# Editing a minibinder against an acidic, partly hydrophobic surface

The surface this binder covers is a stretch of helices and an adjoining loop, where acidic side chains lie beside hydrophobic ones. It belongs to a dATP/dGTP diphosphohydrolase N-terminal domain-containing protein from a marine sediment metagenome.

Target sequence: MKPSKVLTKAAKLLTQKTWCTGCAAARADGYGVDPNDRWAAHWCLLGACCKILDLERPYQLPKDLLSYIIEGICDVEPNIMGWDLGTNPSPSDYTKVIGSWNDYQVSYKDIRGALLAAVQHAERDESHE

Starting minibinder, 63 residues: DDYYLEYYYQRFRRVLRRRAASGDAGSAMTPEMKEAFRALLRLGRAKSAEEAEEIYRELDRLL

Folding the sequences together gives this model.
């Protein structure tokens, strides 16, 4: 599945009611579960992408997808202060930055904005393939 | 290899350090700094020498 399609589906999955912080995914009662669990009802940004790709953990997400997400966050976040990813970040390096940013948000509004911006970056790259 | 990515990443770090030293440590990245950061992300994803060279020219202008 192309990165732009994953991001578009994640942006449709997440709403004010389905978005969460503090874990990748949770049941309706708040109990943390894997993002692809049949009882998952809430997801963070990374968990939503995992759900779309049928993955259990954010570190399994493709690095290019994670890179598009960070690019999208950069578009909407006014206070990027010291993100030091290095030259060859691991999946965990990406997910720590994205997860921390997700959990700092007070509402899903900027989560959606970052995802839609990431779609545009991915679509631009995909149009040259 | 990652030689050019490391080179431009170190230039970006110097920009960050200079801004911090001037007392702007609590300030958001400028539009040019954000553009450079996004270009570094694109360079890390680049799949061809031609794509990378376009990004190098962009980074030379920004940093």
């Amino acid at each position: 599945m192309k990165p732009s399609k994953v991001l578009t589906k994640a942006a449709k999955l997440l709403t004010q009611k389905t978005w969460c912080t503090g874990c990748a995914a949770a049941r309706a009662d708040g109990y943390g579960v894997d993002p692809n669990d049949r009882w998952a009802a809430h997801w963070c940004l990374l968990g939503a992408c995992c759900k779309i790709l049928d993955l259990e953990r954010p570190y399994q997400l493709p690095k290019d997808l994670l890179s598009y997400i960070i690019e999208g966050i950069c578009d909407v976040e006014p206070n990027i202060m010291g993100w030091d990813l290095g030259t060859n970040p691991s999946p965990s390096d990406y997910t720590k930055v994205i997860g921390s940013w997700n959990d700092y948000q007070v509402s899903y509004k900027d989560i959606r904005g970052a995802l839609l911006a990431a779609v545009q970056h991915a679509e631009r790259d995909e149009s040259h393939e | 290899d990652d030689y050019y990515l490391e080179y431009y990443y170190q230039r970006f770090r110097r920009v960050l350090r200079r801004r911090a030293a001037s007392g702007d440590a609590g300030s958001a990245m400028t539009p040019e700094m954000k553009e450079a950061f996004r270009a570094l992300l694109r360079l890390g994803r680049a799949k061809s020498a031609e794509e990378a060279e376009e990004i190098y020219r962009e980074l030379d202008r920004l940093l």

All structures and outcomes here are computed, and none has been confirmed by experiment. Each candidate is compared with the working design, the best so far. Edits are always to the binder, and every residue numbered 64 or higher is the target's.

## 1. Glu6 to Val, Ala28 to Leu, Arg38 to Ile

Problem: Glu6 touches target Thr87, Ala28 touches Asn79, and Arg38 rests against Glu71 and Cys74 while forming a salt bridge with Asp75. Are these edits favourable for binding?

Solution: No, they are predicted to be unfavourable. Val6 and Ile38 keep the old packing, but the salt bridge disappears and Leu28 finds no steady partner. Either loss could be responsible.

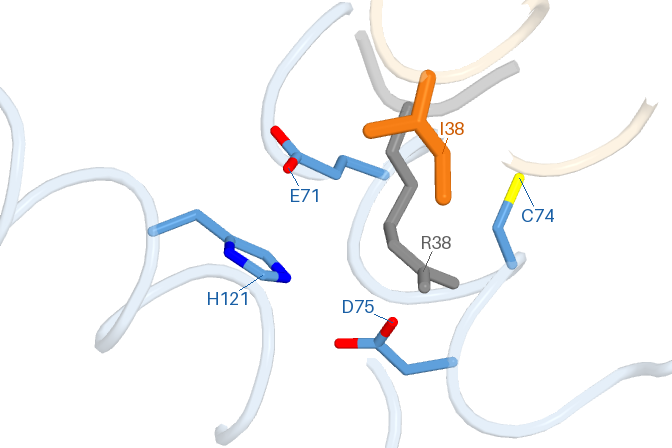
Arg38 to Ile, with the old side chain in gray, the new in orange, and target Glu71, Cys74 and Asp75 in blue. The close-ups each come from a single predicted structure, whose polar contacts are dashed; a bond that most other predictions lack is treated as absent in the text.

## 2. Gly26 to Tyr, Arg38 to Leu

Problem: Gly26, in a binder loop, grazes target Met81, while Arg38 pairs with Asp75 from the second helix. Would these replacements hurt binding?

Solution: Yes, they are predicted to hurt badly. No reliable bound arrangement emerges. Leucine cannot pair with an acid, and tyrosine may restrict the loop, but both explanations are inferences.

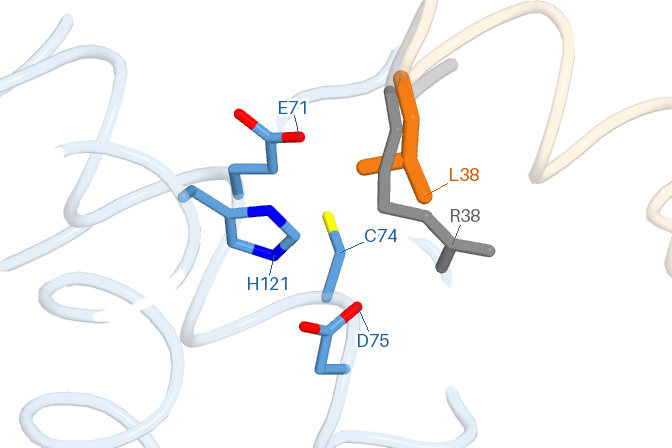
Arg38 to Leu beside target Glu71, Cys74 and Asp75.

## 3. Gly26 to Met, Arg38 to Met

Problem: With methionine replacing both the glycine near target Met81 and the arginine paired with Asp75, would binding be weaker or stronger?

Solution: Weaker, the prediction says. Met26 brushes Asn79, and Met38 lies against Glu71 and Cys74 without the salt bridge. Binder Tyr9 also loses Asp84, and Arg45 nears the like-charged target Arg124. Packing alone seems insufficient at position 38.

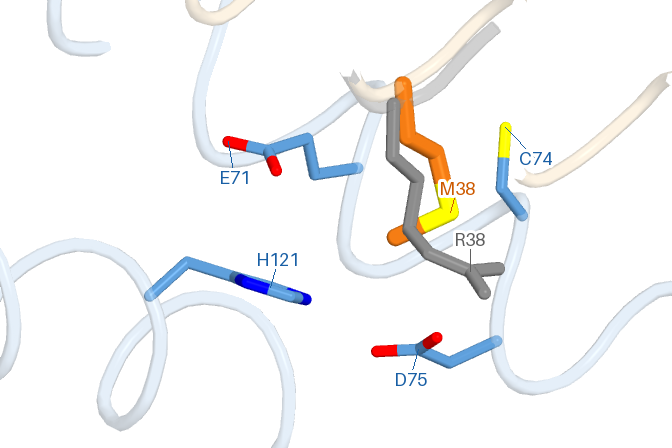
Arg38 to Met near target Glu71, Cys74 and Asp75.

## 4. Lys34 to Ile, Phe37 to Gln, Leu41 to Phe

Problem: Along the second helix, Lys34 hydrogen-bonds to the target backbone at Cys74 and Glu77. Phe37 nestles against Ile70, Cys74, Trp83 and Leu85, and Leu41 meets Ile70 and Glu71. How does this candidate fare?

Solution: It is predicted to fare far worse, with no dependable placement on the target. Glutamine probably suits the hydrophobic patch poorly, and phenylalanine may crowd the space that leucine fills.

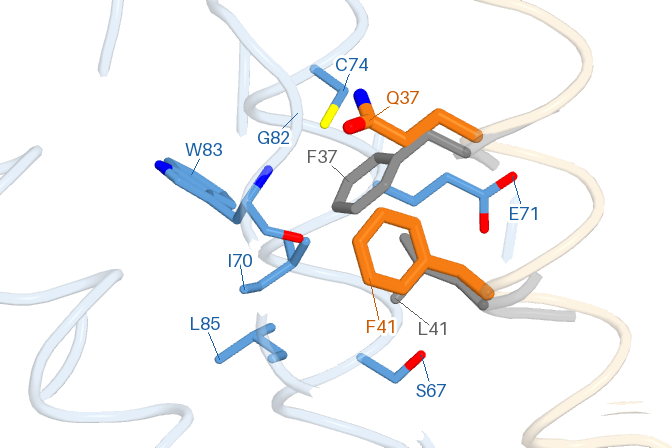
Leu41 to Phe and Phe37 to Gln, with target Ile70, Cys74, Trp83 and Leu85.

## 5. Arg38 to His, Arg45 to Leu

Problem: Arg38 pairs with target Asp75. Arg45 lies against Asp64, Ser67 and Tyr68, hydrogen-bonds to Ser67, and forms salt bridges with Glu71 and Asp125. Is replacing both arginines favourable?

Solution: No, it is predicted to be strongly unfavourable, and the binder's position becomes uncertain. Leucine can make none of Arg45's polar contacts, a plausible cause, though the two edits cannot be separated here.

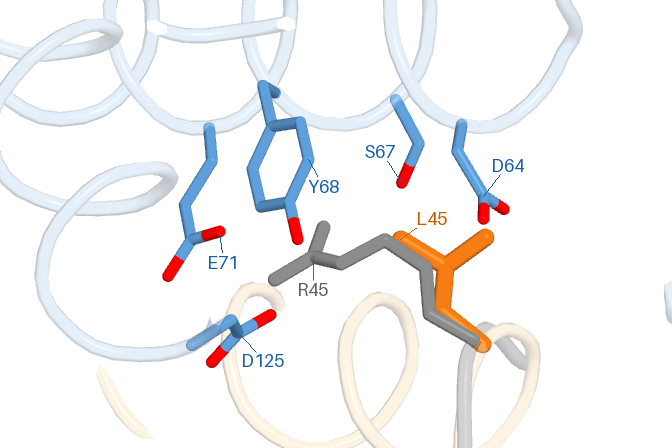
Arg45 to Leu, overlaid on the working design's pose, with target Asp64, Ser67, Glu71 and Asp125.

## 6. Arg38 to Asn, Leu41 to His

Problem: Both original residues touch target Glu71, with Arg38 also reaching Asp75 and Leu41 covering Ile70. Would these polar replacements hurt?

Solution: Yes, a large loss is predicted, with no trustworthy complex to inspect. Asparagine may be too short to reach Asp75, and histidine is probably a poorer partner for Ile70.

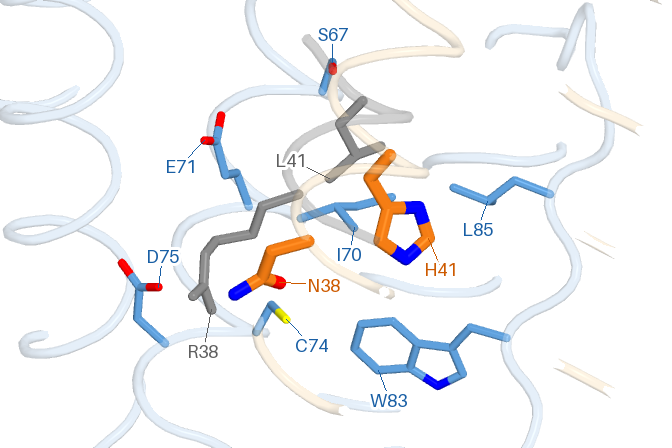
Leu41 to His and Arg38 to Asn, overlaid on the working design's pose, with target Ile70, Glu71 and Asp75.

## 7. Asp2 to Ser, Leu41 to Asn, Arg42 to Lys

Problem: Asp2 has no steady target contact, Leu41 sits against Ile70 and Glu71, and Arg42 only skims Glu71. Would this candidate bind more weakly or more strongly?

Solution: Much more weakly, according to the prediction. Ser2 stays unengaged, Lys42 grazes Glu71 and Asp125, and Asn41 loses Ile70. The first helix sheds contacts with the target loop, although binder Ala20 and Met29 gain Met81. Uncovering Ile70 plausibly contributes to the decline.

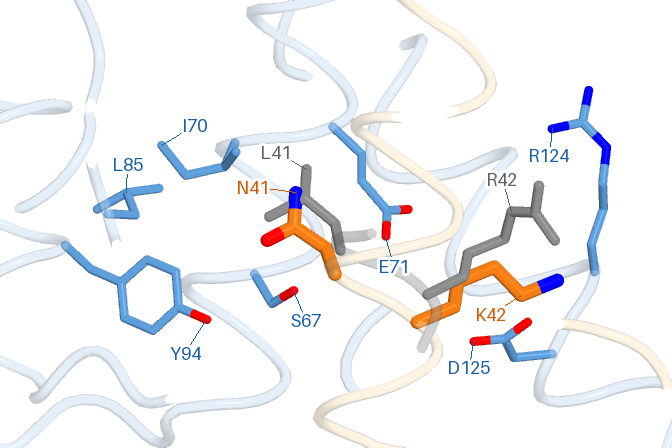
Leu41 to Asn and Arg42 to Lys near target Ile70, Glu71 and Asp125.

## 8. Arg13 to Glu, Ala28 to Ser

Problem: Arg13, on the first helix, forms a salt bridge with target Asp84, and Ala28 touches Asn79. How does binding compare after these edits?

Solution: It is predicted to be about the same, so the working design stays. Glu13 gives up the bridge and Tyr9 loses its hydrogen bonds to the target loop, while Ser28 gains one to the backbone of Pro78. The gain may offset the losses, or these contacts may matter little.

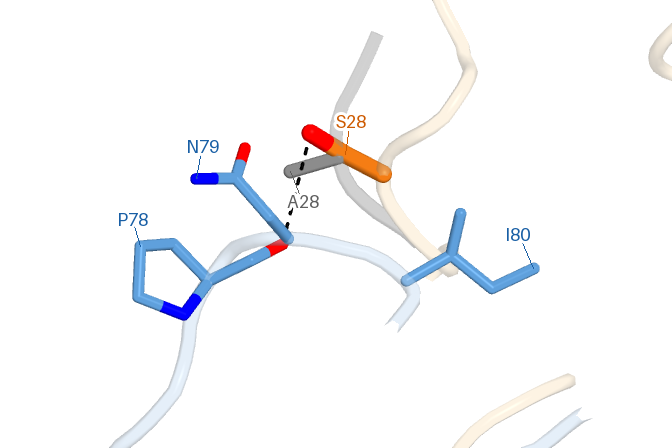
Ala28 to Ser beside target Pro78, Asn79 and Ile80.

## 9. Ala25 to Arg, Lys34 to Leu, Phe37 to Met

Problem: Ala25 brushes target Met81, Lys34 bonds to the backbone of Cys74 and Glu77, and Phe37 covers the patch around Ile70. How does this combination fare?

Solution: It fares far worse in the prediction, which finds no convincing bound position. Methionine is hydrophobic but may not replace a broad, rigid ring. The other edits could also contribute.

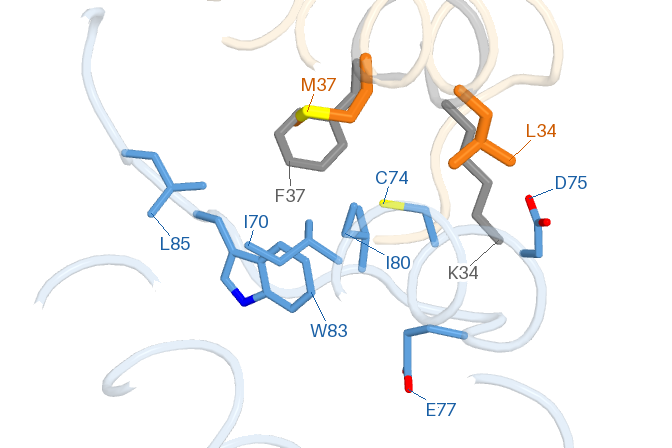
Phe37 to Met and Lys34 to Leu, with target Ile70, Cys74, Glu77 and Trp83.

## 10. Leu5 to Tyr, Leu41 to Ala

Problem: Leu5 leans on target Thr87, and Leu41 on Ile70 and Glu71. Is enlarging the first and shrinking the second favourable?

Solution: No, the computed effect is very unfavourable, and the new contacts cannot be read reliably. Alanine probably leaves a gap over Ile70, though a cost from tyrosine cannot be excluded.

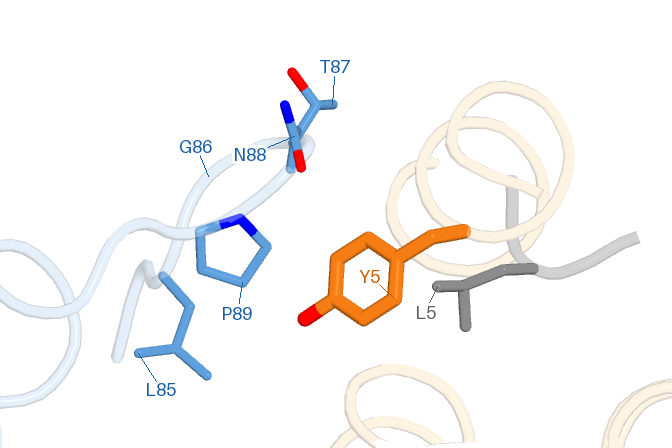
Leu5 to Tyr near target Gly86, Thr87 and Asn88.

## 11. Ala25 to Leu, Arg45 to Tyr

Problem: Ala25 only just reaches target Met81, whereas Arg45 bridges Glu71 and Asp125. Would these edits hurt how the binder sticks?

Solution: Yes, severe harm is predicted, with no well-defined complex. Tyrosine offers bulk and a hydroxyl but no positive charge, which this acidic site appears to prefer.

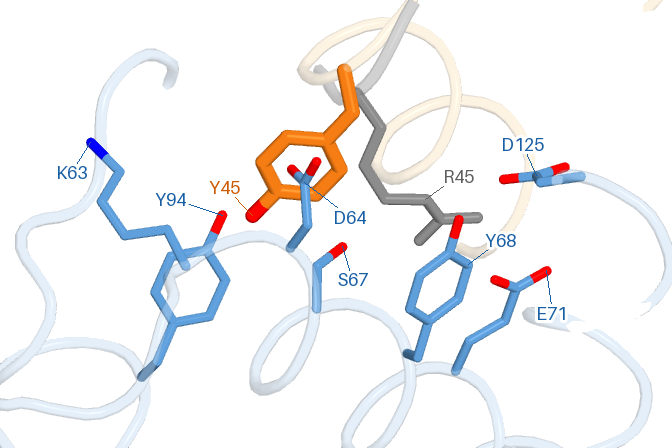
Arg45 to Tyr, overlaid on the working design's pose, with target Asp64, Tyr68, Glu71 and Asp125.

## 12. Glu6 to Ser, Gln10 to Lys, Met29 to Asn

Problem: Glu6 touches target Thr87, Gln10 has no steady partner, and loop residue Met29 rests on Ile80. Would binding become weaker or stronger?

Solution: Stronger, by prediction, and this becomes the working design. Ser6 and Lys10 both touch Thr87, which Leu5 releases. Asn29 hydrogen-bonds to Asn79 and the backbone of Ile80, while binder Leu16 gains Met81 and Lys34 gains Ile80. The new bonds may help, as may a more positive helix facing an acidic target, but no edit is isolated.

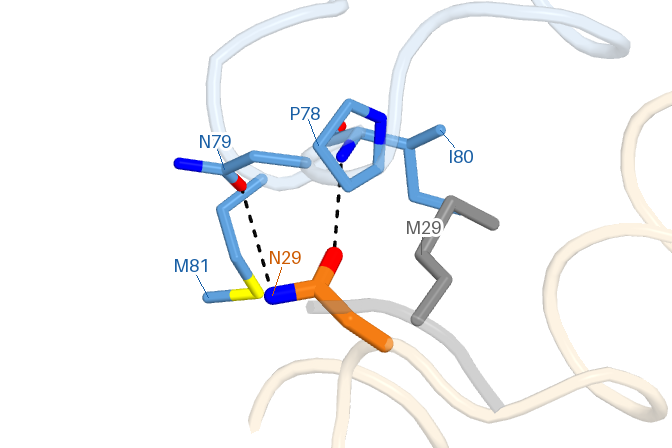
Met29 to Asn beside target Pro78, Asn79, Ile80 and Met81.

## 13. Lys34 to Ile, Arg38 to His

Problem: Lys34 bonds to the target backbone at Cys74 and Glu77 and touches Ile80, while Arg38 still pairs with Asp75. How does this candidate bind compared with the working design?

Solution: It is predicted to bind more tightly, and both edits are carried forward. The binder shifts, placing Ile34 against Pro78 and Met81, while His38 hydrogen-bonds to Glu71 and Asp75. Binder Phe12 gains Met81 and Tyr9 gains Pro89, although Phe37 leaves Trp83 and Asn29 loses its bond to Ile80.

The likely benefit is more hydrophobic packing with the acids still engaged. Both edits appear in much poorer candidates (4 and 5), suggesting that their companion edits or the surrounding sequence make the difference.

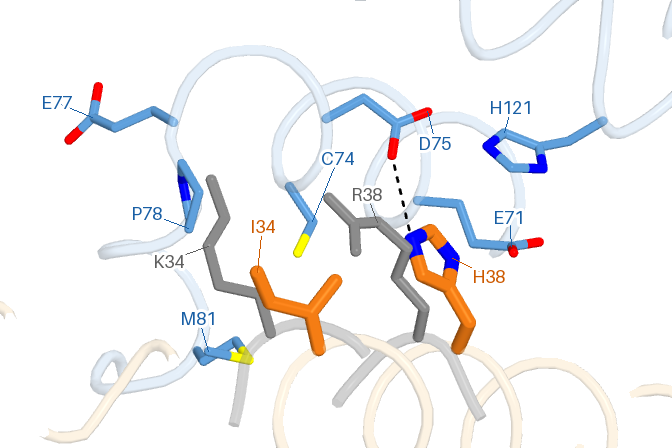
Lys34 to Ile and Arg38 to His, with target Glu71, Asp75, Pro78 and Met81.

## 14. His38 to Phe, Lys47 to Leu

Problem: His38 bonds to target Glu71 and Asp75, and loop residue Lys47 currently forms a salt bridge with Glu129. How do hydrophobic replacements fare?

Solution: They are expected to fare far worse, and no credible docking emerges. Phenylalanine keeps a ring but lacks histidine's hydrogen bonding, and leucine removes a charge, probably leaving these acids without partners.

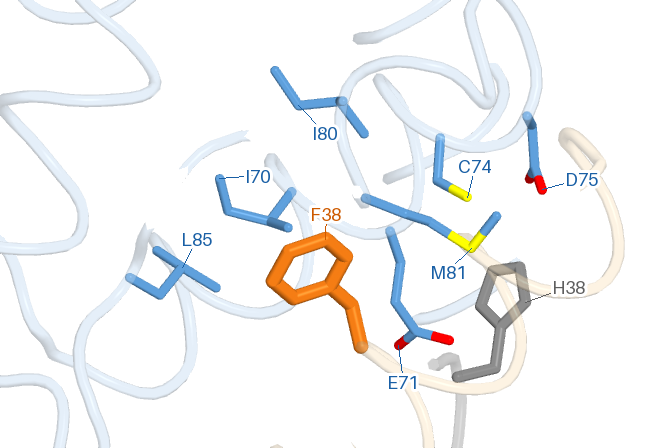
His38 to Phe, overlaid on the working design's pose, with target Glu71, Cys74 and Asp75.

## 15. Asp1 to Asn, Leu16 to Tyr

Problem: Asp1 makes no steady target contact, and Leu16 touches Met81 from the first helix. Are these edits favourable?

Solution: Yes, they are predicted to be favourable, and both join the working design. Tyr16 covers Met81 and Gly82, Asn1 remains unengaged, and Ser6 loses its packing against Thr87. The ring may lie well over the glycine's exposed backbone, though removing a negative charge could also help.

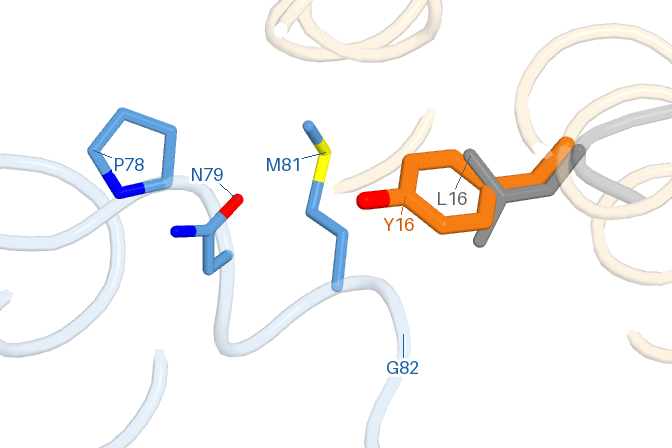
Leu16 to Tyr near target Met81 and Gly82.

## 16. Asn29 to Phe, His38 to Arg, Leu41 to Gln

Problem: Asn29 touches target Pro78 and Met81 and hydrogen-bonds to Asn79. His38 bonds to Glu71 and Asp75, and Leu41 covers Ile70 and Glu71. Would these edits hurt?

Solution: Yes, they are predicted to hurt greatly. Arg38 restores the Asp75 salt bridge, and Gln41 keeps leucine's neighbours and bonds to Tyr94. However, Phe29 loses the Asn79 hydrogen bond and Arg45 its packing against Ser67. Lost hydrogen bonds and a polar amide beside Ile70 may outweigh the gains, but the contacts do not fully explain so large a drop.

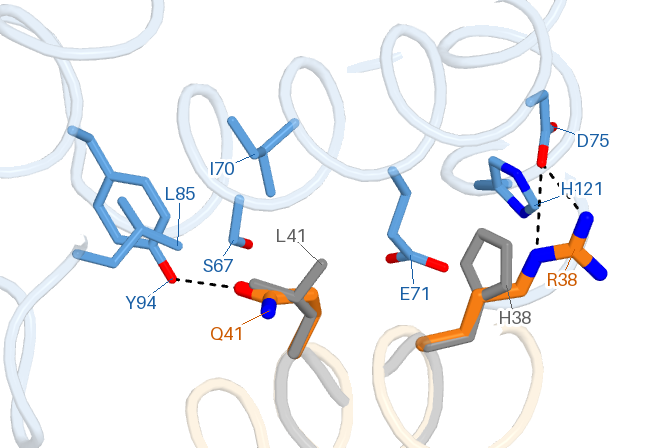
Leu41 to Gln and His38 to Arg, with target Ile70, Glu71, Asp75 and Tyr94.

## What this target wants

The best design overall is candidate 15, which includes the edits of candidates 12 and 13. It is predicted to bind far better than the start, with a confidently modelled interface.

Final sequence: NDYYLSYYYKRFRRVYRRRAASGDAGSANTPEMIEAFHALLRLGRAKSAEEAEEIYRELDRLL

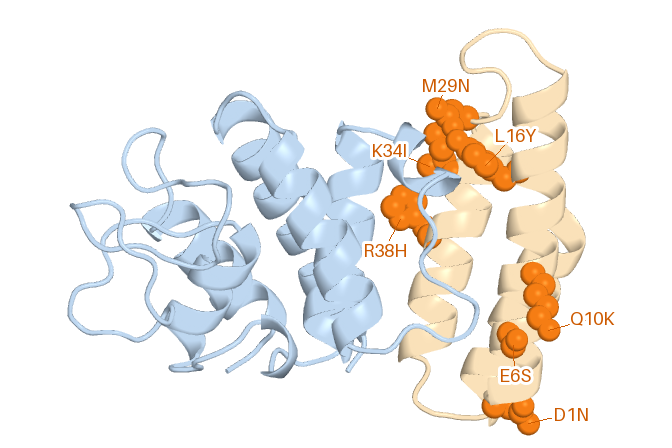
The final complex, with the target in pale blue, the binder in pale orange, and side chains that differ from the start as orange spheres.

The predictions favour a second helix with hydrophobic Phe37 and Leu41 over target Ile70, alongside polar partners for the acids: His38 for Glu71 and Asp75, and positively charged Arg45 for Glu71 and Asp125. They also favour surrounding target Met81 with Phe12, Tyr16 and Ile34, while Asn29 hydrogen-bonds to Asn79. On the first helix, Ser6, Tyr9 and Lys10 meet the target loop at Thr87, and the Arg13 salt bridge appears more negotiable.

Because the edits come in groups, each preference is an inference. The pattern argues against replacing Phe37, Leu41 or Arg45, even with side chains of similar bulk, and against putting a purely hydrophobic residue at position 38, where the target offers acids to bond with.